The target was a fimbrial biogenesis chaperone from Burkholderia glumae. The site lay mostly on beta strands, with some loop residues, and mixed acidic side chains with hydrophobic ones.

Target sequence: MAARSSVGTSSDELCRVFELASKGTSADAPSQIHWRLIRAAGKQTLEGHNPTQYYISLVDVTLLSGPHKATADGGMIGPGETHAFPLSGEEIEAAGAKVHYTTVNDYGAFVDGETPVLPSGAALLK

The starting binder, a 124-residue nanobody: QVQLQESGGGLEQAGDSLRLSCAASGLNFKYYGMGWFRQAPGKEREFVAYIGVSGSSTYYTNSVKGRFTISRDNAKNTVYLQMNSLKPEDTAVYYCARRELPRSPNRAENYDYWGQGTQVTVSS

A model of the two together, with the target as the first chain:
Amino acid sequence: MAARSSVGTSSDELCRVFELASKGTSADAPSQIHWRLIRAAGKQTLEGHNPTQYYISLVDVTLLSGPHKATADGGMIGPGETHAFPLSGEEIEAAGAKVHYTTVNDYGAFVDGETPVLPSGAALLK
Amino acid sequence: QVQLQESGGGLEQAGDSLRLSCAASGLNFKYYGMGWFRQAPGKEREFVAYIGVSGSSTYYTNSVKGRFTISRDNAKNTVYLQMNSLKPEDTAVYYCARRELPRSPNRAENYDYWGQGTQVTVSS
Repeated sequence: MAARSSVGTSSDELCRVFELASKGTSADAPSQIHWRLIRAAGKQTLEGHNPTQYYISLVDVTLLSGPHKATADGGMIGPGETHAFPLSGEEIEAAGAKVHYTTVNDYGAFVDGETPVLPSGAALLK
Repeated sequence: QVQLQESGGGLEQAGDSLRLSCAASGLNFKYYGMGWFRQAPGKEREFVAYIGVSGSSTYYTNSVKGRFTISRDNAKNTVYLQMNSLKPEDTAVYYCARRELPRSPNRAENYDYWGQGTQVTVSS
């Protein structure tokens, strides 16, 4: 099913959690992934952070910048987790790049989307 | 120039196994996901299986799950379809294709290069 919730709370809290899970908000989760392009040791990796409460199943991801392309196999990103997608293809500059992805939703259907890549250097400042 | 060439089709009996191959030339094979489609007489071309660039991500149409296995060898620029427990309903021309658009892999419109096809016929 669509929603996964972990509960160890009162019966009132459980009711609220089940009500939220039944609303079907999982459809918006893939568009909320934060994508960063990581370069290390001559390799490119897309890092996808899932800030939502839903598991997100990705068929694959493609990093595009104009005519230039790099692709990674898919994976699952759990709630609050970050997953690394090693890229194959051209070296891509993060500025202006977009991630094109295909997900499998809770009903087994393929759903496409795209999301801009965050600047790769933003997390390095202290 | 991109070229895809299927091979391995033939006449089989129900329950038999058959392995199809698709050799790619003139394309950056390892940068693209690949699909198998099939077309029976009088039917639309339908999705069979998809494999991602490294071979670890695979998807199948429901009617072949558990019976067919897609795989790839990027060193040989080849994608394979192992077809076990064949049924008469599997009779079709099988096509391999290169996924061009990073969109739903089960839609033929998202593929830009296609092989000529190989006939698979399964008698009851």

Nothing here was measured: every structure and every outcome is a prediction. Each variant was made from the best design so far, the baseline, and compared with it. Numbering runs sequentially along each chain rather than by an antibody scheme, and all mutations are in the binder's recognition loops, CDR1 to CDR3.

## Variant 1: p.Asn106Glu

Asn106 in CDR3 rested against the target's Phe110. With p.Asn106Glu, the binder was predicted to bind about as before, and the baseline stayed. Glutamate met the same ring, suggesting that this contact tolerated a negative charge.

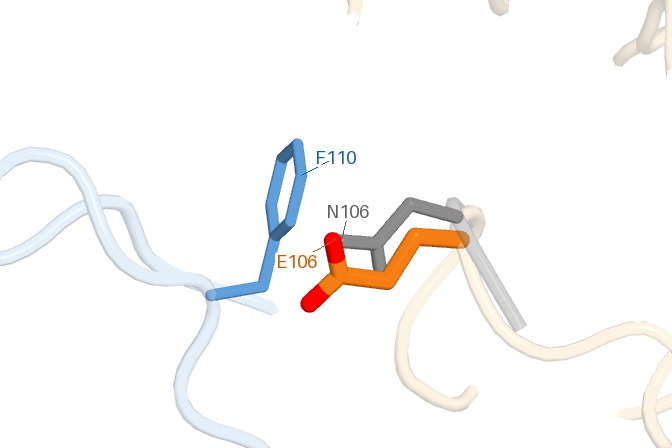
Close-up of p.Asn106Glu, with the old side chain in gray, the new one in orange and the target's Phe110 in blue. Here and below, any dashes link polar atoms that lie close in one sampled model; the text counts only contacts that most of the models share.

## Variant 2: p.Ser54Arg

Ser54 in CDR2 hydrogen-bonded to the target's Asp73 through both backbone and side chain. The arginine variant was computed to bind far more tightly and became the baseline.

Arg54 kept the backbone bond and reached further along the target, lying against Pro86 and hydrogen-bonding to Ser88 and the backbone of Pro86 and Leu87. A long side chain tipped with hydrogen-bond donors probably suited those backbone carbonyls.

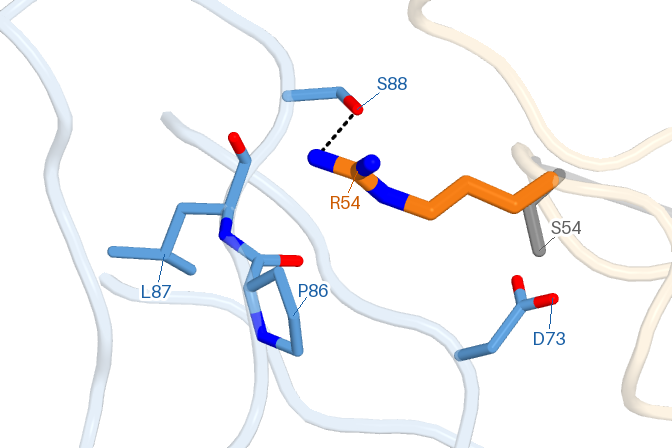
Mutation p.Ser54Arg with the target's Asp73, Pro86, Leu87 and Ser88.

## Variant 3: p.Tyr31Pro

Tyr31 in CDR1 leaned on the target's loop residues Ser88 and Gly89. With proline in its place, modelled binding was weaker, and the mutation was dropped. Proline only grazed that loop and the target's Thr71, probably lacking the reach to maintain contact.

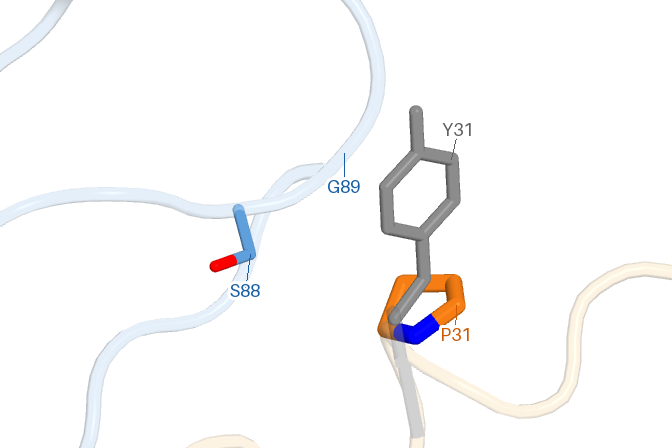
Mutation p.Tyr31Pro with the target's Ser88 and Gly89.

## Variant 4: p.Val53Thr, p.Gly55Thr, p.Ser104Trp

In CDR2, Val53 touched the target's Thr71 and Ala72, and both Val53 and Gly55 made backbone hydrogen bonds to its Asp73. Ser104 in CDR3 hydrogen-bonded to target Asp112. Predicted binding after these mutations was greatly reduced, and none was kept.

No reliable binding arrangement emerged. Crowding around target Asp73 or losing serine's bond to Asp112 could have been responsible, but the effects could not be separated.

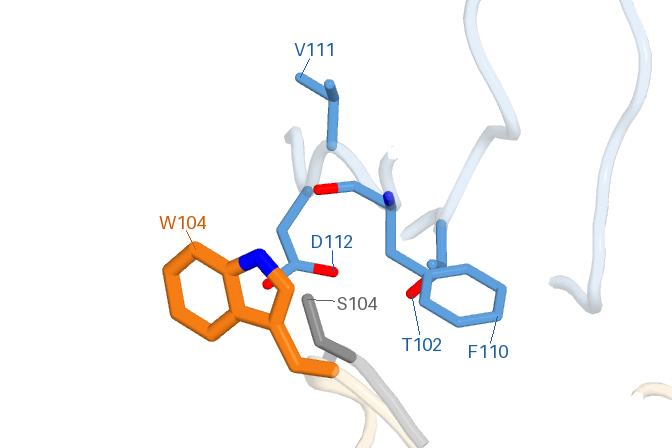
Mutation p.Ser104Trp, laid onto the earlier design's pose, with the target's Thr102, Phe110, Val111 and Asp112.

## Variant 5: p.Arg54Gly

The binder's Arg54 spanned from the target's Asp73 to its Pro86, Leu87 and Ser88. Glycine here was expected to lower affinity, so arginine stayed. Gly54 retained only the backbone bond to Asp73, and the binder's Ser57 lost its own backbone bond to that residue. This supported the idea that arginine's reach mattered.

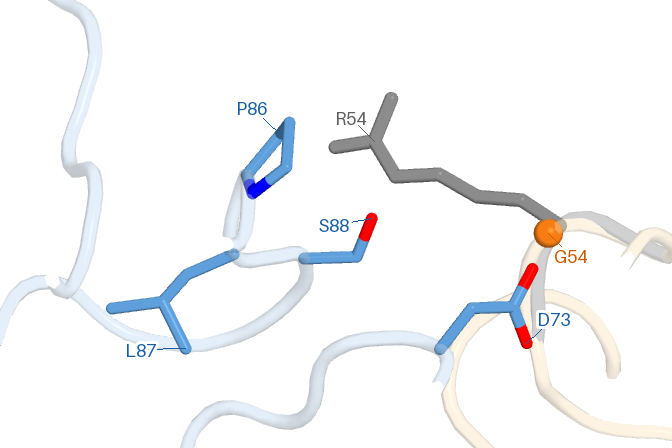
Mutation p.Arg54Gly with the target's Asp73, Pro86, Leu87 and Ser88.

## Variant 6: p.Gly52Arg

Gly52 in CDR2 only brushed the target's Asp73. With p.Gly52Arg, the binder was predicted to hold on far less tightly, and the baseline stood.

Arg52 hydrogen-bonded to the backbone of target Leu58 and Val59 and pressed against Val59, Asp73 and Gly74. However, the binder shifted, its Val53 leaving target Thr71 and Ala72 and its Arg54 no longer resting on Pro86. Glycine's small size had probably let CDR2 sit close.

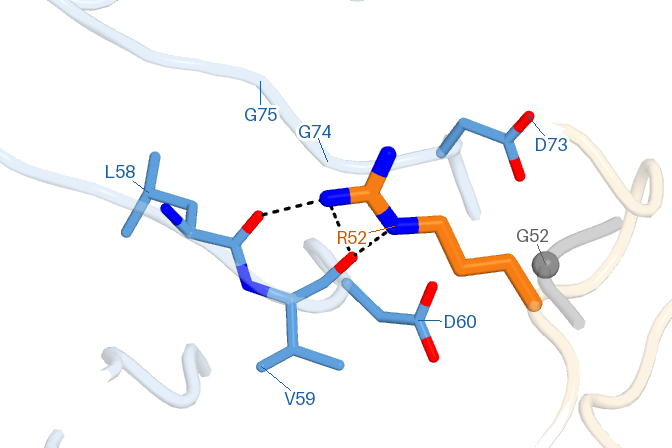
Mutation p.Gly52Arg with target residues including Leu58, Val59, Asp73 and Gly74.

## Variant 7: p.Ser56Ile, p.Glu100Asp, p.Pro105Thr

Ser56 in CDR2 hydrogen-bonded to target Asp73. In CDR3, Glu100 formed a salt bridge with target Lys69, and Pro105 sat against target Val59 and Phe110. With these mutations in place, computed binding was weaker, and the set was discarded.

Asp100 preserved the salt bridge, but Ile56 lacked serine's side-chain bond and Thr105 merely skimmed the hydrophobic patch. Other CDR2 contacts rearranged, including the loss of Gly55's bond to target Asp73. Any of these losses may have contributed.

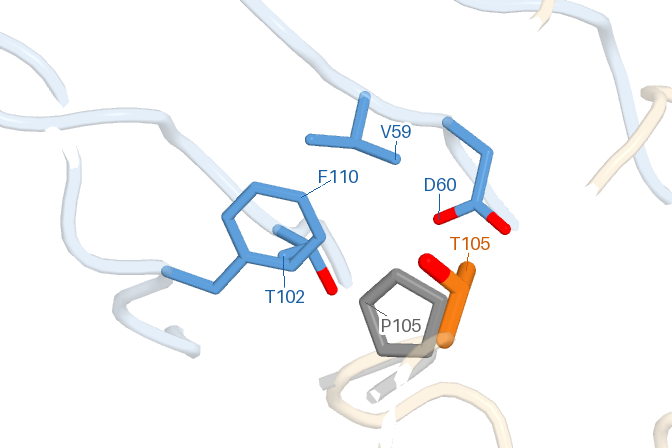
Mutation p.Pro105Thr with the target's Val59, Asp60, Thr102 and Phe110.

## Variant 8: p.Arg103Gly

Arg103 in CDR3 lay against the target's Asp112 without forming a salt bridge. Predicted binding improved after p.Arg103Gly, which joined Arg54 in the baseline.

Gly103 made a backbone hydrogen bond to target Thr102, while the binder's Ser104 gained contact with Phe110 and its Val53 with Ser88. Removing a bulky side chain may have let the loop settle closer.

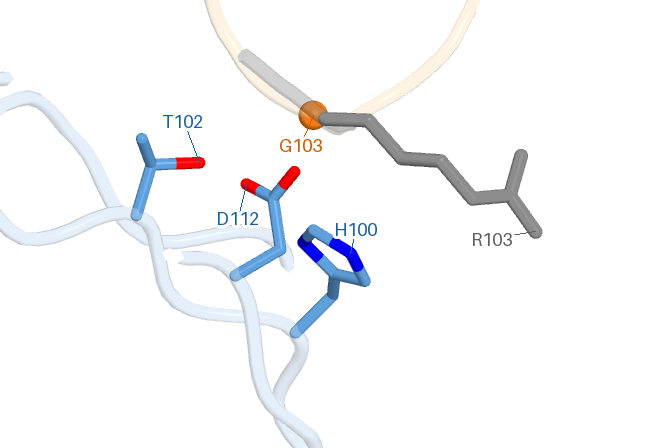
Mutation p.Arg103Gly with the target's His100, Thr102 and Asp112.

## Variant 9: p.Pro105Trp

The binder's Pro105 nestled against the target's Val59 and Phe110. Tryptophan was expected to lower affinity sharply and was not kept. The binder could no longer be placed with confidence. Although the patch was hydrophobic, tryptophan may have been too large, or the loop may have needed proline's rigidity.

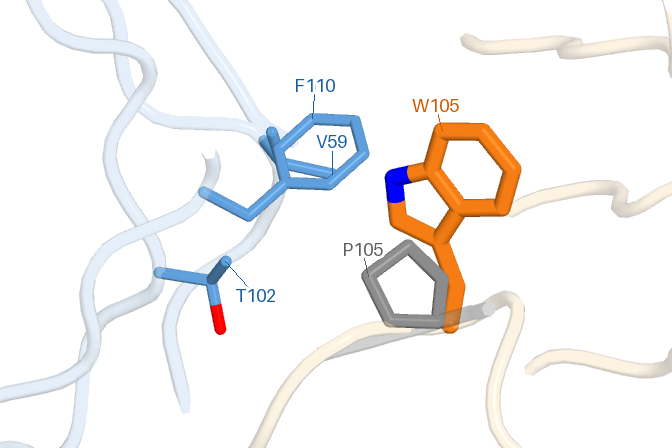
Mutation p.Pro105Trp with the target's Val59, Thr102 and Phe110.

## Variant 10: p.Tyr31Glu, p.Ser57Asn, p.Tyr59Glu

The binder's Tyr31 touched target Ser88 and Gly89. In CDR2, Ser57 hydrogen-bonded to target Val59 and Asp73, while Tyr59 covered target Val59, Val104 and Phe110 and bonded to Leu58's backbone. With all three mutations, the binder was predicted to bind less tightly, so the baseline remained.

Glu31 lost Ser88, Asn57 lost Asp73 but bonded to Leu58, and Glu59 lost Val104 and Leu58. Placing a charge on a hydrophobic patch was one plausible cost, though it was not tested alone.

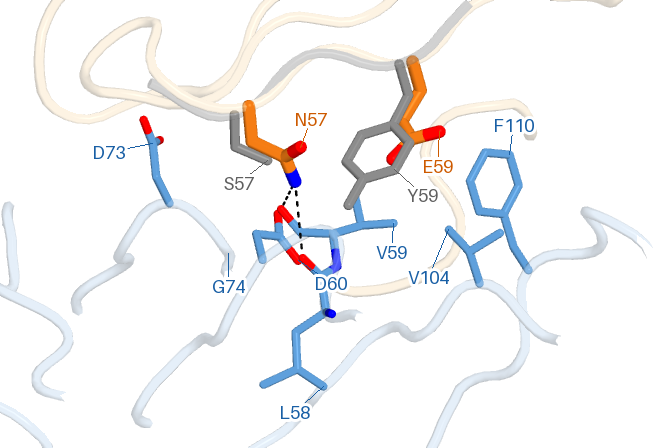
Mutations p.Ser57Asn and p.Tyr59Glu with target residues including Leu58, Val59, Asp73, Val104 and Phe110.

## Variant 11: p.Gly52Thr, p.Gly55Arg, p.Tyr59Leu

Both CDR2 glycines sat by target Asp73, with Gly55 bonding to it, and Tyr59 covered the target's hydrophobic patch. This variant was computed to bind far more loosely and was set aside. It had no dependable pose to explain the result, although replacing the glycines may have crowded or distorted the loop.

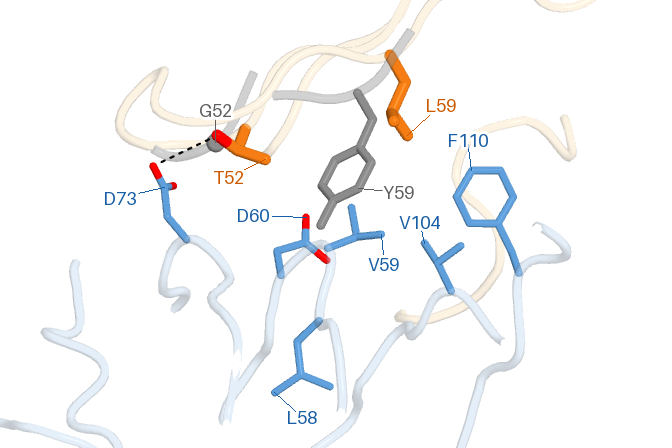
Mutations p.Tyr59Leu and p.Gly52Thr with target residues including Val59, Asp73, Val104 and Phe110.

## Variant 12: p.Ser56Thr

The binder's Ser56 held target Asp73 through its backbone and hydroxyl. With threonine in place, modelled binding was about the same, and serine stayed. Both hydrogen bonds survived, presumably because threonine, unlike isoleucine, also carries a hydroxyl.

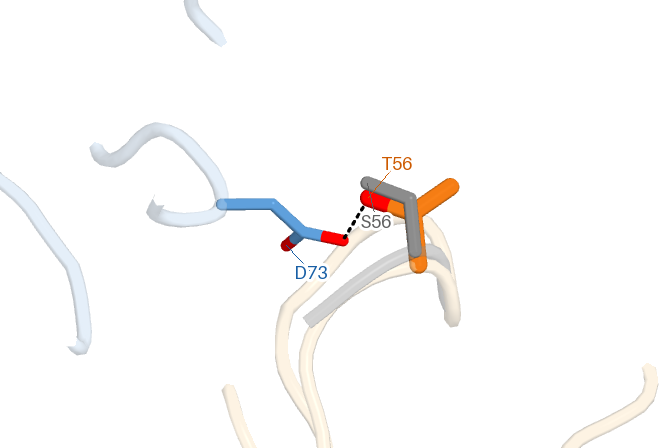
Mutation p.Ser56Thr with the target's Asp73.

## Variant 13: p.Tyr31Asp, p.Arg99Lys, p.Glu100Asp

The binder's Tyr31 rested on target Ser88 and Gly89, while its Arg99 and Glu100 formed salt bridges with target Asp60 and Lys69, respectively. Predicted binding improved after these mutations, and all three entered the baseline.

Lys99 and Asp100 preserved the bridges. Asp31 kept tyrosine's contacts and added a hydrogen bond to the backbone of target Gly89. That bond may have helped, but no variant isolated its effect.

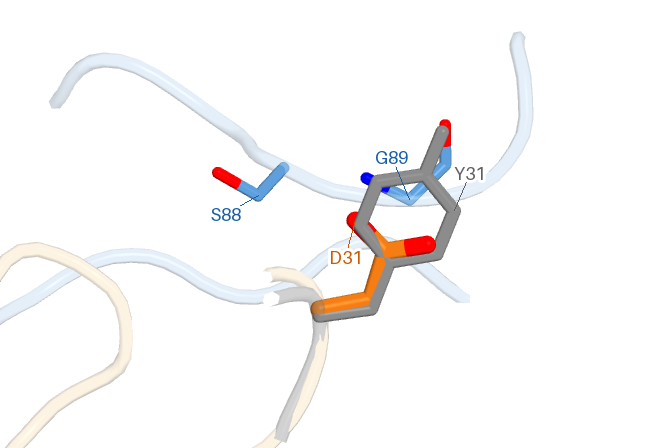
Mutation p.Tyr31Asp with the target's Ser88 and Gly89.

## Variant 14: p.Asn106Arg

The binder's Asn106 still touched target Phe110. Arginine here was expected to leave affinity roughly intact and was not adopted. It kept the ring contact, while the binder's Ser57, Gly103 and Ser104 gained or lost hydrogen bonds. Position 106 seemed indifferent to either charge.

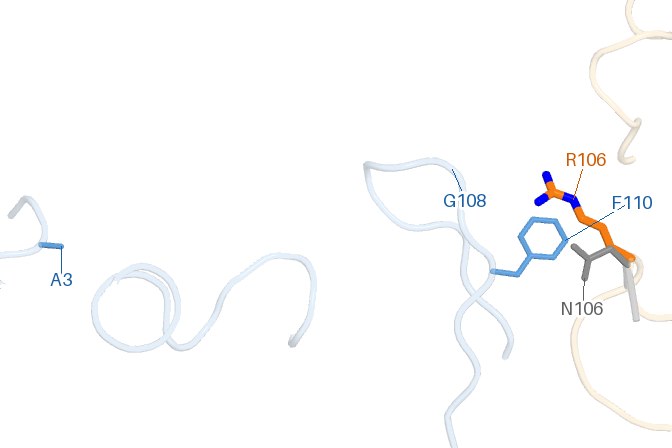
Mutation p.Asn106Arg with the target's Ala3, Gly108 and Phe110.

## Variant 15: p.Pro102Thr

Pro102 in CDR3 fitted against the target's Thr62, Leu64 and His100. With p.Pro102Thr, the binder was predicted to bind far less tightly, so proline stayed.

Threonine lost contact with target Thr62. The binder's Leu101 picked up contacts with Thr62 and Lys69, but its Asp100 lost the backbone bond to Lys69. Proline's ring probably both filled this spot and braced the loop.

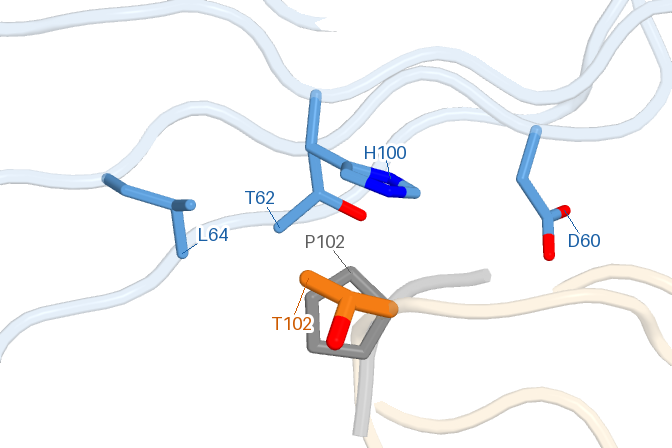
Mutation p.Pro102Thr with the target's Asp60, Thr62, Leu64 and His100.

## Variant 16: p.Gly52Lys, p.Val53Arg, p.Gly55Lys

The binder's Gly52 grazed target Asp73, and its Val53 and Gly55 made backbone bonds to it. Val53 also touched target Thr71, Ala72 and Ser88. The variant was computed to bind far more loosely and was dropped.

Arg53 formed a salt bridge with target Asp73 and Lys52 bonded to target Val59, but the binder moved. Lys55 found no stable partner, Arg54 lost its bond to Asp73, and Asp31 left Gly89. Complementary charge apparently could not make up for the added bulk.

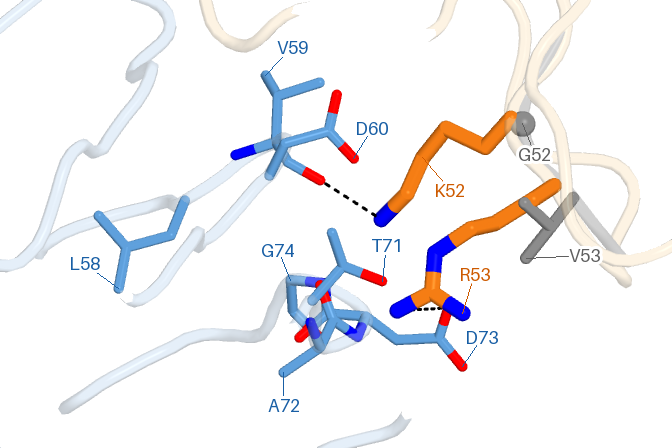
Mutations p.Val53Arg and p.Gly52Lys, with the old binder laid onto the new pose, beside target residues including Val59, Thr71 and Asp73.

## The best design and its lessons

Variant 13 was the best overall, carrying p.Tyr31Asp, p.Ser54Arg, p.Arg99Lys, p.Glu100Asp and p.Arg103Gly. It was predicted to bind far better than the starting nanobody, with a confidently modelled interface.

Its sequence: QVQLQESGGGLEQAGDSLRLSCAASGLNFKDYGMGWFRQAPGKEREFVAYIGVRGSSTYYTNSVKGRFTISRDNAKNTVYLQMNSLKPEDTAVYYCARKDLPGSPNRAENYDYWGQGTQVTVSS

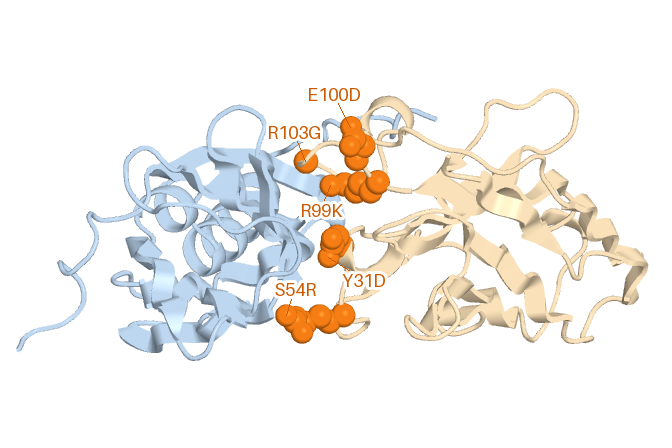
The whole final complex, with the target in pale blue, the binder in pale orange and side chains that differ from the start as orange spheres.

The predictions favored a CDR2 that gripped target Asp73 with backbone hydrogen bonds from positions 53 to 57 and a hydroxyl at 56, while Arg54 reached the backbone of target Pro86 and Leu87. In CDR1, they favored a residue at 31 that stayed against target Ser88 and Gly89, as aspartate and tyrosine did.

The target's hydrophobic patch around Val59 and Phe110 was best served by the binder's Tyr59 and Pro105, alongside Tyr50, which was never varied. The favored CDR3 also had a positive residue at 99 for target Asp60, a negative one at 100 for target Lys69, proline at 102, glycine at 103 and serine at 104 for target Asp112. Position 106 was permissive.

The predictions argued against proline at 31, replacing either CDR3 proline, and adding bulk at Gly52. The same may hold for bulk at Gly55, which changed only in combinations. New contacts were of little use when they displaced the loops that already fitted.